Fitting a nanobody to the strands of a PEP-CTERM protein

A surface made of β-strands poses an awkward chemical problem: nonpolar side chains that need covering lie among polar groups that are costly to strip of water unless they find a new partner. That was the problem on this target, a PEP-CTERM protein-sorting domain-containing protein from Betaproteobacteria. All structures and binding changes described here were computational predictions, and none was observed at the bench.

Target sequence: MELTEINQTHTLQQFDASLGTLNSVTITLDGRVLSSASLLNEAAQTQIFGFVSTENFFLTGPGSIFQTFDAPLFNYGPSPIAGGQRVDLGAQDISNTLTFTAADLGSFIGGGTVDFLCTTAISNTQTGGGGNILIEQSTTAGCGLNVVYDYTADTPVEVPEPGSLALLGVAALGLVAVRRRRS

Starting nanobody: QVQLQESGGGLVQAGGSLRLSCTVSGRTPSNFAMGWFRQAAGKGREFVAAMLWNSGTTYHTDSVKGRFTISKDSAKNTMYLQMNSLKPEDTAVYYCAHQAVQTGNSQPEDDVNWGQGTQVTVSS

Folding the sequences together gives this model.
Amino acid sequence: MELTEINQTHTLQQFDASLGTLNSVTITLDGRVLSSASLLNEAAQTQIFGFVSTENFFLTGPGSIFQTFDAPLFNYGPSPIAGGQRVDLGAQDISNTLTFTAADLGSFIGGGTVDFLCTTAISNTQTGGGGNILIEQSTTAGCGLNVVYDYTADTPVEVPEPGSLALLGVAALGLVAVRRRRS
Amino acid sequence: QVQLQESGGGLVQAGGSLRLSCTVSGRTPSNFAMGWFRQAAGKGREFVAAMLWNSGTTYHTDSVKGRFTISKDSAKNTMYLQMNSLKPEDTAVYYCAHQAVQTGNSQPEDDVNWGQGTQVTVSS
Repeated sequence: MELTEINQTHTLQQFDASLGTLNSVTITLDGRVLSSASLLNEAAQTQIFGFVSTENFFLTGPGSIFQTFDAPLFNYGPSPIAGGQRVDLGAQDISNTLTFTAADLGSFIGGGTVDFLCTTAISNTQTGGGGNILIEQSTTAGCGLNVVYDYTADTPVEVPEPGSLALLGVAALGLVAVRRRRS
Repeated sequence: QVQLQESGGGLVQAGGSLRLSCTVSGRTPSNFAMGWFRQAAGKGREFVAAMLWNSGTTYHTDSVKGRFTISKDSAKNTMYLQMNSLKPEDTAVYYCAHQAVQTGNSQPEDDVNWGQGTQVTVSS
């Protein structure tokens, strides 16, 4: 049985302003949850029971980024469960994507790094059952993060001294892409 | 639209406590999250704590776990941040934030609603 609450830090390179003018930052959060559940009535008598289970994905990041979404897992009843009966709710494999743009571009500009925090939590509610329904649930969740910088290249400046490397930087750290535009 | 009013900031000695409040008014979606962010002088705004309004699920950054508690009073549409065992590094402007919880694959605009901020100063 795995705990579904995760706390993942994603560290990304900032946009190097020597490449040009940053136009936008697009963030894609990919959430995935795998969950299985069953309900067992441990009483001798029929119990009316309702069960709603949701996985929440929560993202914070630079520029005051604050984003959240839900992945519904189970929505059972309310329905009767006979004494001793087990109801198998099966398994859910849900992938959700949230894409948005950063409002504060300045937070992404610099020579260092920025952090995103992705946290997941399961939220369960139940009704009825009289304390007699055993919920057995196993859930695994995770976050993927992709960041795209869209920029306009500045007019090229004189290349410094011949012994230096002139680089057009593409930061491809699996979660960061740079898209170049000409103005 | 959603309006946020913060209160409760001030000056306190290290080891002391404060409780911040954020009252929500205006048009509010049925499923939303509320949060606290802070910004120290010369630094970017950073996450402190958040809660899902309906379920009561809470999130805290590691540096405040065990010291800060986020809670709500639904009748007053007010979120609280109880800050205990305060340290000088907790000194910052604290901001309340509000955002609707998204469902499914969507591309919302970046539409977090922010309060005006309240100053917390912790002296050594």

Numbering runs sequentially along each chain and follows no antibody scheme. At the start, the binder's CDR2 lay over target N56, F58, T119 and A121, while CDR3 ran along target F66 to D70 and reached N96 to L98. Binder framework residues F37, F47 and W114 covered target F58, T60, S64 and F66. All substitutions were in the binder, and each candidate was made from, and compared with, the best design so far, called the working design.

1. Incorporating G35R was predicted to reduce affinity sharply. The glycine, in CDR1, had only grazed target F66, and with arginine the complex could not be modelled reliably. Binder F37, A97 and V112 already surrounded that ring, so there was probably no room for a long, charged side chain.

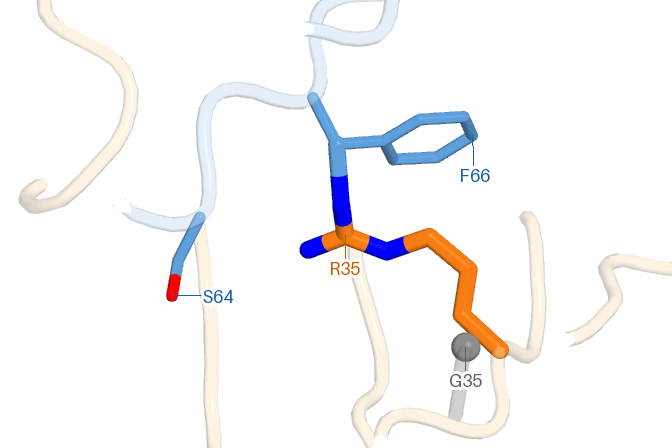
G35R beside target S64 and F66, with the old side chain in gray, the new one in orange and target residues in blue. Throughout, dashed lines are the polar contacts of just the one model drawn; the description keeps to bonds found in a majority of the models.

2. Carrying Y59N, the binder was badly impaired in predicted binding relative to the working design. This CDR2 tyrosine had hydrogen-bonded to target N56 while lying against F58, T119 and A121. The asparagine version found no dependable pose. Asparagine can form hydrogen bonds too, but presumably lacked the reach and broad ring face to do both jobs.

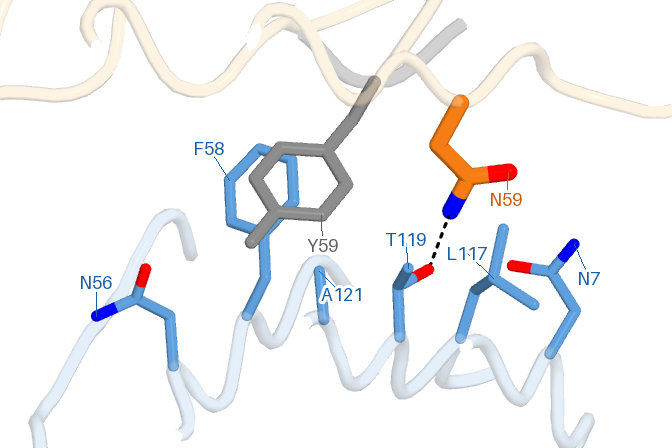
Y59N with target N56, F58, T119 and A121 among the surrounding residues.

3. There was reason to expect that T57I would make binding stronger. The CDR2 threonine had scarcely met target A121 and S123, whereas isoleucine settled against both. It keeps threonine's β-branch but trades the hydroxyl for a longer hydrocarbon arm, which plausibly covered these small residues better. T57I entered the working design.

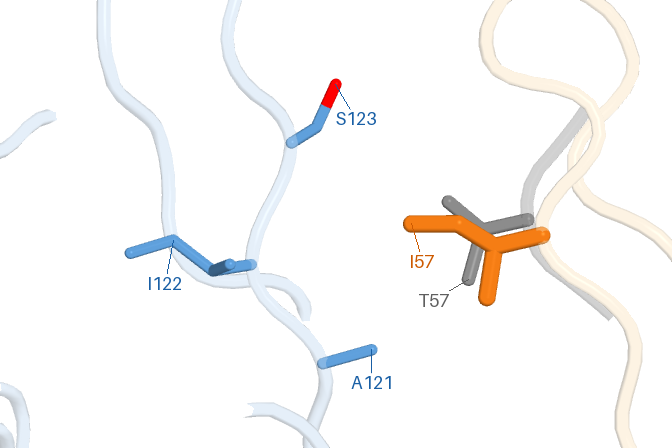
T57I next to target A121, I122 and S123.

4. Grafting V101Q + N105H onto the working design greatly loosened its predicted grip. In CDR3, V101 had rested on target T68, F69 and D70, and N105 had hydrogen-bonded to the backbone of target T97. No trustworthy pose emerged for the pair. Either the loss of a compact nonpolar contact or the disruption of that bond could have been responsible.

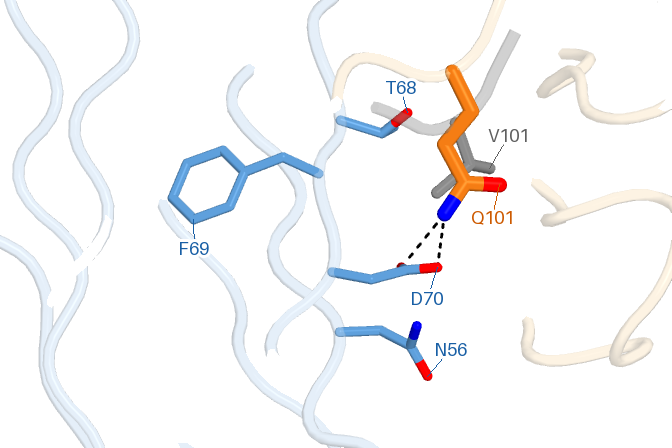
V101Q with target N56, T68, F69 and D70.

5. Following S55D + P108S, the modelled complex was less stable. Position 55 in CDR2 only brushed target S123, before and after. In CDR3, P108 had lain against target F100; serine gave that up for a main-chain hydrogen bond with target T99, and binder S106 gained one there too. Meanwhile binder Y59 lost touch with target A121. The new bonds evidently did not compensate, though the cost could have come from either substitution.

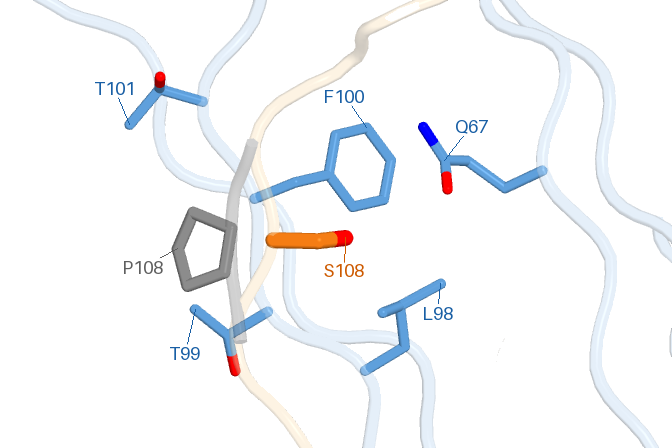
P108S beside target Q67 and L98 to T101.

6. Incorporating I57F was expected to lower affinity greatly. The ring kept target A121 and reached E5 and T119, but left S123. Binder A33 gained contact with target F66 and T68, and binder S55 bonded to target S123, yet binder Y59 lost both its hydrogen bond to target N56 and its contact with A121. The bulkier residue seemed to crowd the neighboring tyrosine out of position.

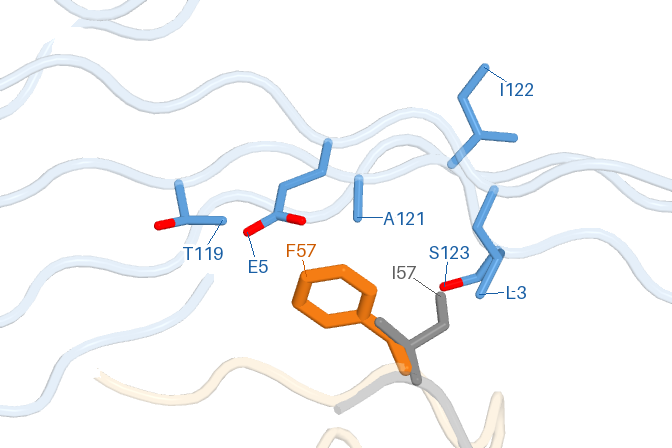
I57F with target E5, T119, A121 and S123 among the residues drawn.

7. Carrying G104R, the binder fell behind the working design in predicted binding. The CDR3 glycine had been in slight contact with target D70, N96 and T97. Arginine held no lasting contact, even with the acidic D70 nearby, and binder Y59 again lost target A121. The added charge apparently found no partner, although the contacts did not clearly explain the decline.

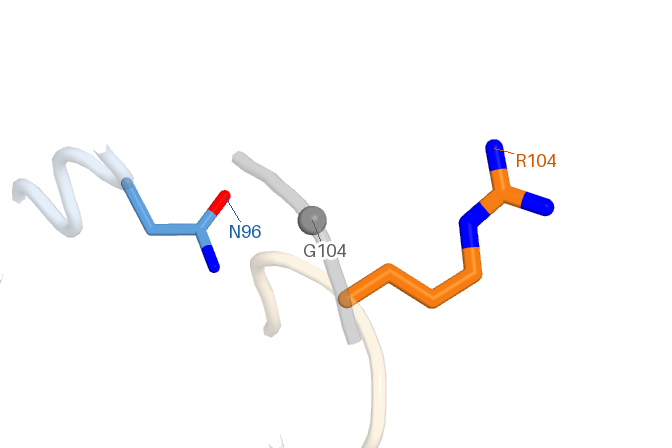
G104R near target N96.

8. There was reason to expect much weaker binding from I57D. Isoleucine's contacts with target A121 and S123 gave way to a complex that could not be placed with confidence. A carboxylate is expensive to desolvate, and these residues offered no countercharge. Together with threonine and phenylalanine, this suggested that the position suited a medium-sized aliphatic side chain.

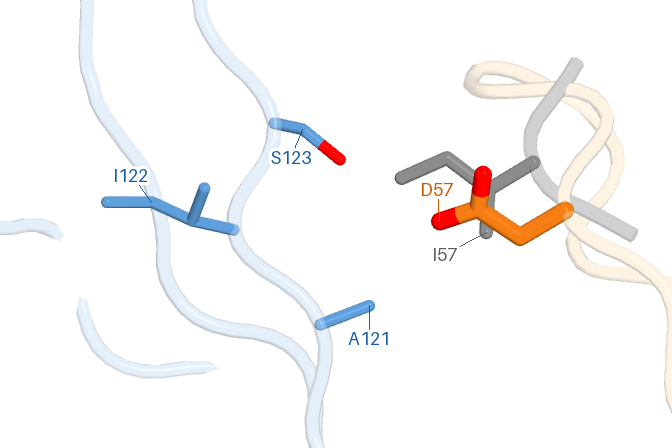
I57D facing target A121, I122 and S123.

9. Grafting S55F + E109A onto the working design loosened its computed hold. Phenylalanine leaned on target S123, which serine had hardly reached, and the CDR3 alanine met target F100, where glutamate had made no stable contact. Binder A33 also picked up target T68, and binder T103 engaged target D70 and P72. However, binder I57 lost target A121, and the hydrogen bonds from binder Y59 to target N56 and binder N105 to target T97 disappeared. The pair seemed to exchange established contacts for poorer ones.

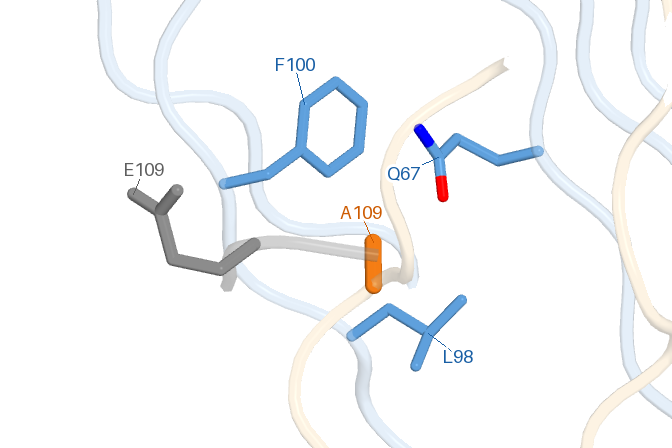
E109A with target Q67, L98 and F100, the old binder laid onto the new pose.

10. Following T103H, the complex was predicted to be less stable. Histidine formed a hydrogen bond with target D70, which the CDR3 threonine had merely skimmed. But binder Y59 lost its bond to target N56 and its contact with A121. An exposed hydrogen bond competes with water, so it may have been worth less than what was disturbed in CDR2.

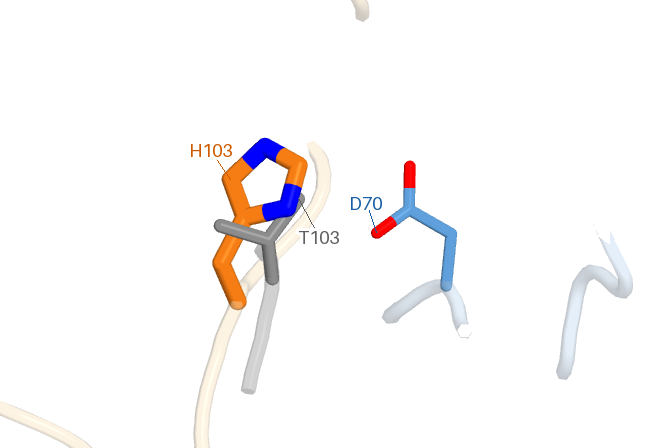
T103H beside target D70.

11. Incorporating G35R + L52V cut predicted affinity severely. G35 had sat at the margin of target F66, and L52 in CDR2 had pressed against target N56; the candidate had no reliable pose. Since G35R alone had done the same, this said little about valine, except that it did not rescue the arginine.

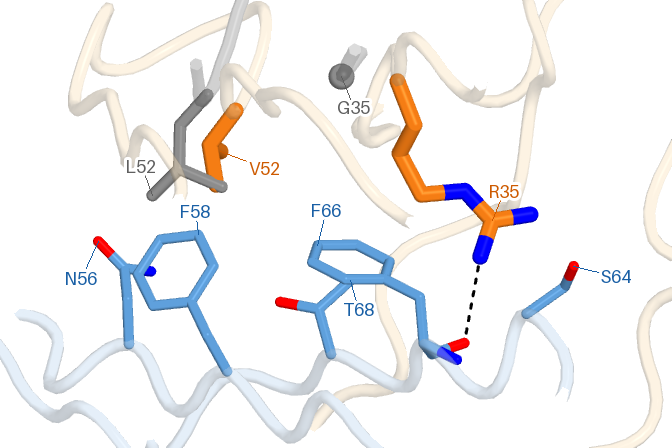
G35R + L52V with target N56, F58, S64, F66 and T68.

12. Carrying P108V, the binder improved on the working design in predicted binding. Proline's contact with target F100 was replaced by a main-chain hydrogen bond with T99. Binder S106 also paired with target T99, binder G104 paired with the backbone of target D70, and binder T103 reached target P72. Proline has no amide hydrogen to donate, so removing it probably let CDR3 align with the target strand. Serine had made the same T99 bonds in candidate 5, so that setback may have reflected S55D, or serine being less nonpolar and less strand-favoring than valine. P108V was carried forward.

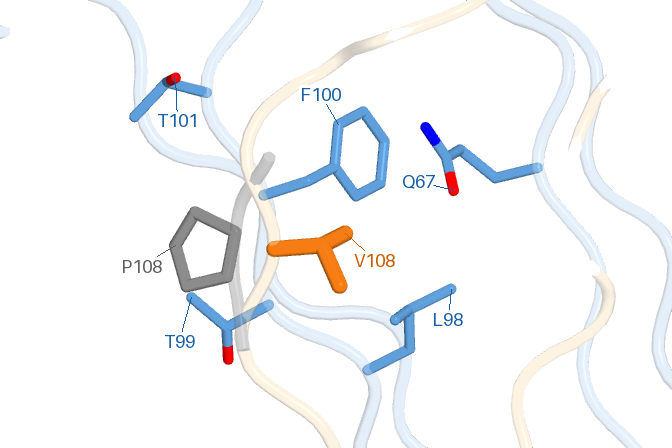
P108V alongside target Q67 and L98 to T101.

13. There was reason to expect tighter binding from Q102R + G104P. Binder R102 kept the glutamine's main-chain bond with target T68 and its contact with L98, gave up D70 and F69, and added a hydrogen bond to Q67 and packing against T68. Binder P104 traded glycine's backbone bond with target D70 for contact with F69 and N96. Binder N105 now touched target N96 and paired with the T97 backbone, and binder D110 bonded to the backbone of target A103. Binder T103 let go of target P72, and binder S106 of target T97. Proline may have stiffened the loop while nestling where arginine had not in candidate 7, but neither substitution was tested alone. Both joined the working design.

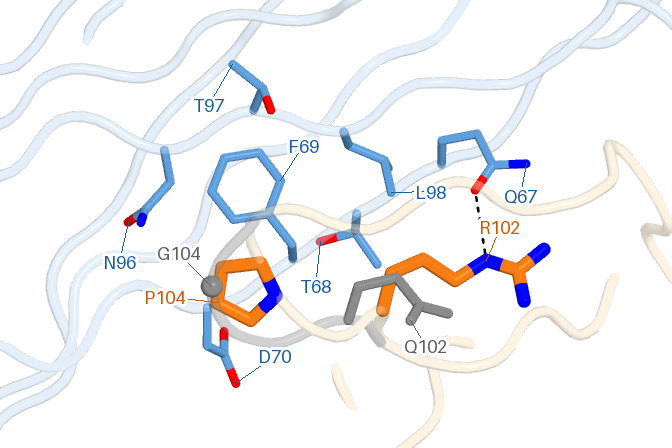
Q102R + G104P among target Q67 to D70 and N96 to L98.

14. Grafting G35K onto the working design drastically weakened its predicted grip. Glycine's glancing contact with target F66 again gave way to an unresolved pose. Lysine is slimmer than arginine but still long and cationic, and it probably met the same crowding. Small, neutral replacements went untested.

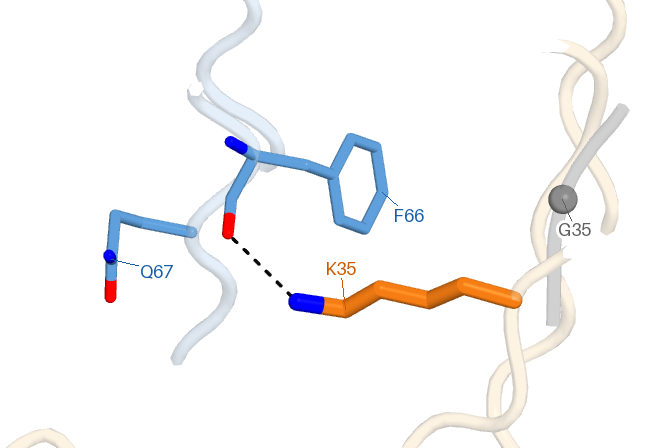
G35K near target F66 and Q67.

15. Following D110G, the modelled complex was far less stable. The CDR3 aspartate had sat against target A102 and A103 and hydrogen-bonded to the A103 backbone; glycine only just reached target Q67. Binder Q99 gained packing and a hydrogen bond with target Q67, but binder R102 lost its packing with target T68, and binder N105 with target N96. The aspartate likely tethered this end of the loop, and glycine's flexibility may have added to the loss.

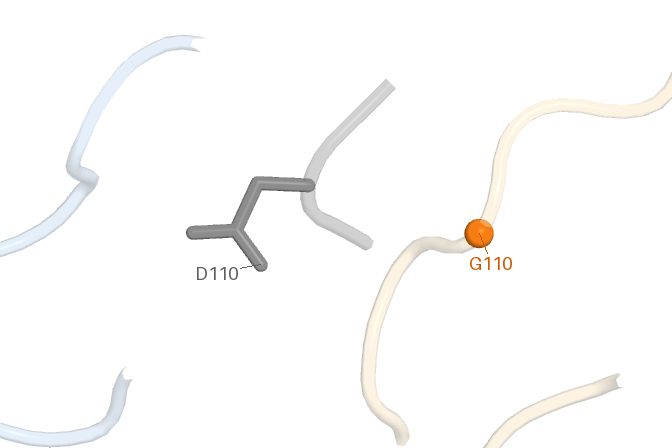
D110G, with the old binder laid onto the new pose and no target residue close enough to be drawn.

The best design overall was candidate 13, carrying T57I + Q102R + G104P + P108V. It was predicted to bind far better than the starting nanobody, and its interface was modelled with confidence.

Final nanobody: QVQLQESGGGLVQAGGSLRLSCTVSGRTPSNFAMGWFRQAAGKGREFVAAMLWNSGITYHTDSVKGRFTISKDSAKNTMYLQMNSLKPEDTAVYYCAHQAVRTPNSQVEDDVNWGQGTQVTVSS

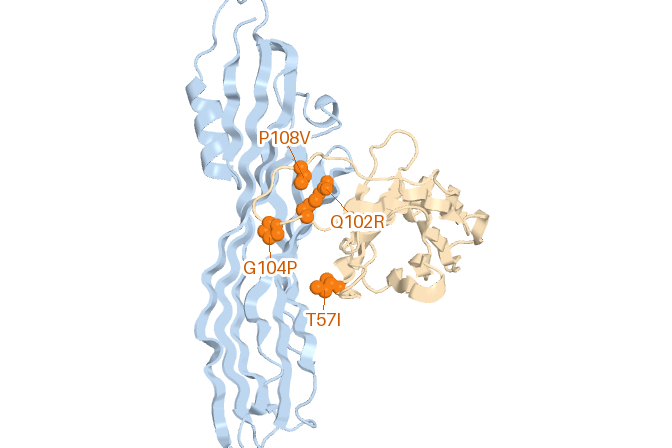
The whole final complex, with the target in pale blue, the binder in pale orange and the side chains that differ from the start as orange spheres.

The predictions favored a binder that covered the target's exposed phenylalanines and paired with its strand backbone. In CDR2, that meant tyrosine at 59, spanning target N56, F58, T119 and A121, and a medium aliphatic residue at 57 against target A121 and S123. Around target F58 and F66, binder F37, F47, A50, A97 and V112 supplied nonpolar cover, with glycine retained at 35.

In CDR3, the predictions favored keeping V101 against target T68 and F69, and N105 on the target T97 backbone, although these were only changed together. They also favored the combination of R102 and P104, valine at 108 to lie on target L98 and pair with T99, and aspartate at 110 to hold the target's A102 and A103 loop. They argued against long cations at 35, arginine at 104, an aromatic or acidic residue at 57, and shortening the side chain at 59 or 110. New contacts were not enough in themselves: whenever they came with a loosening of binder Y59, predicted binding fell.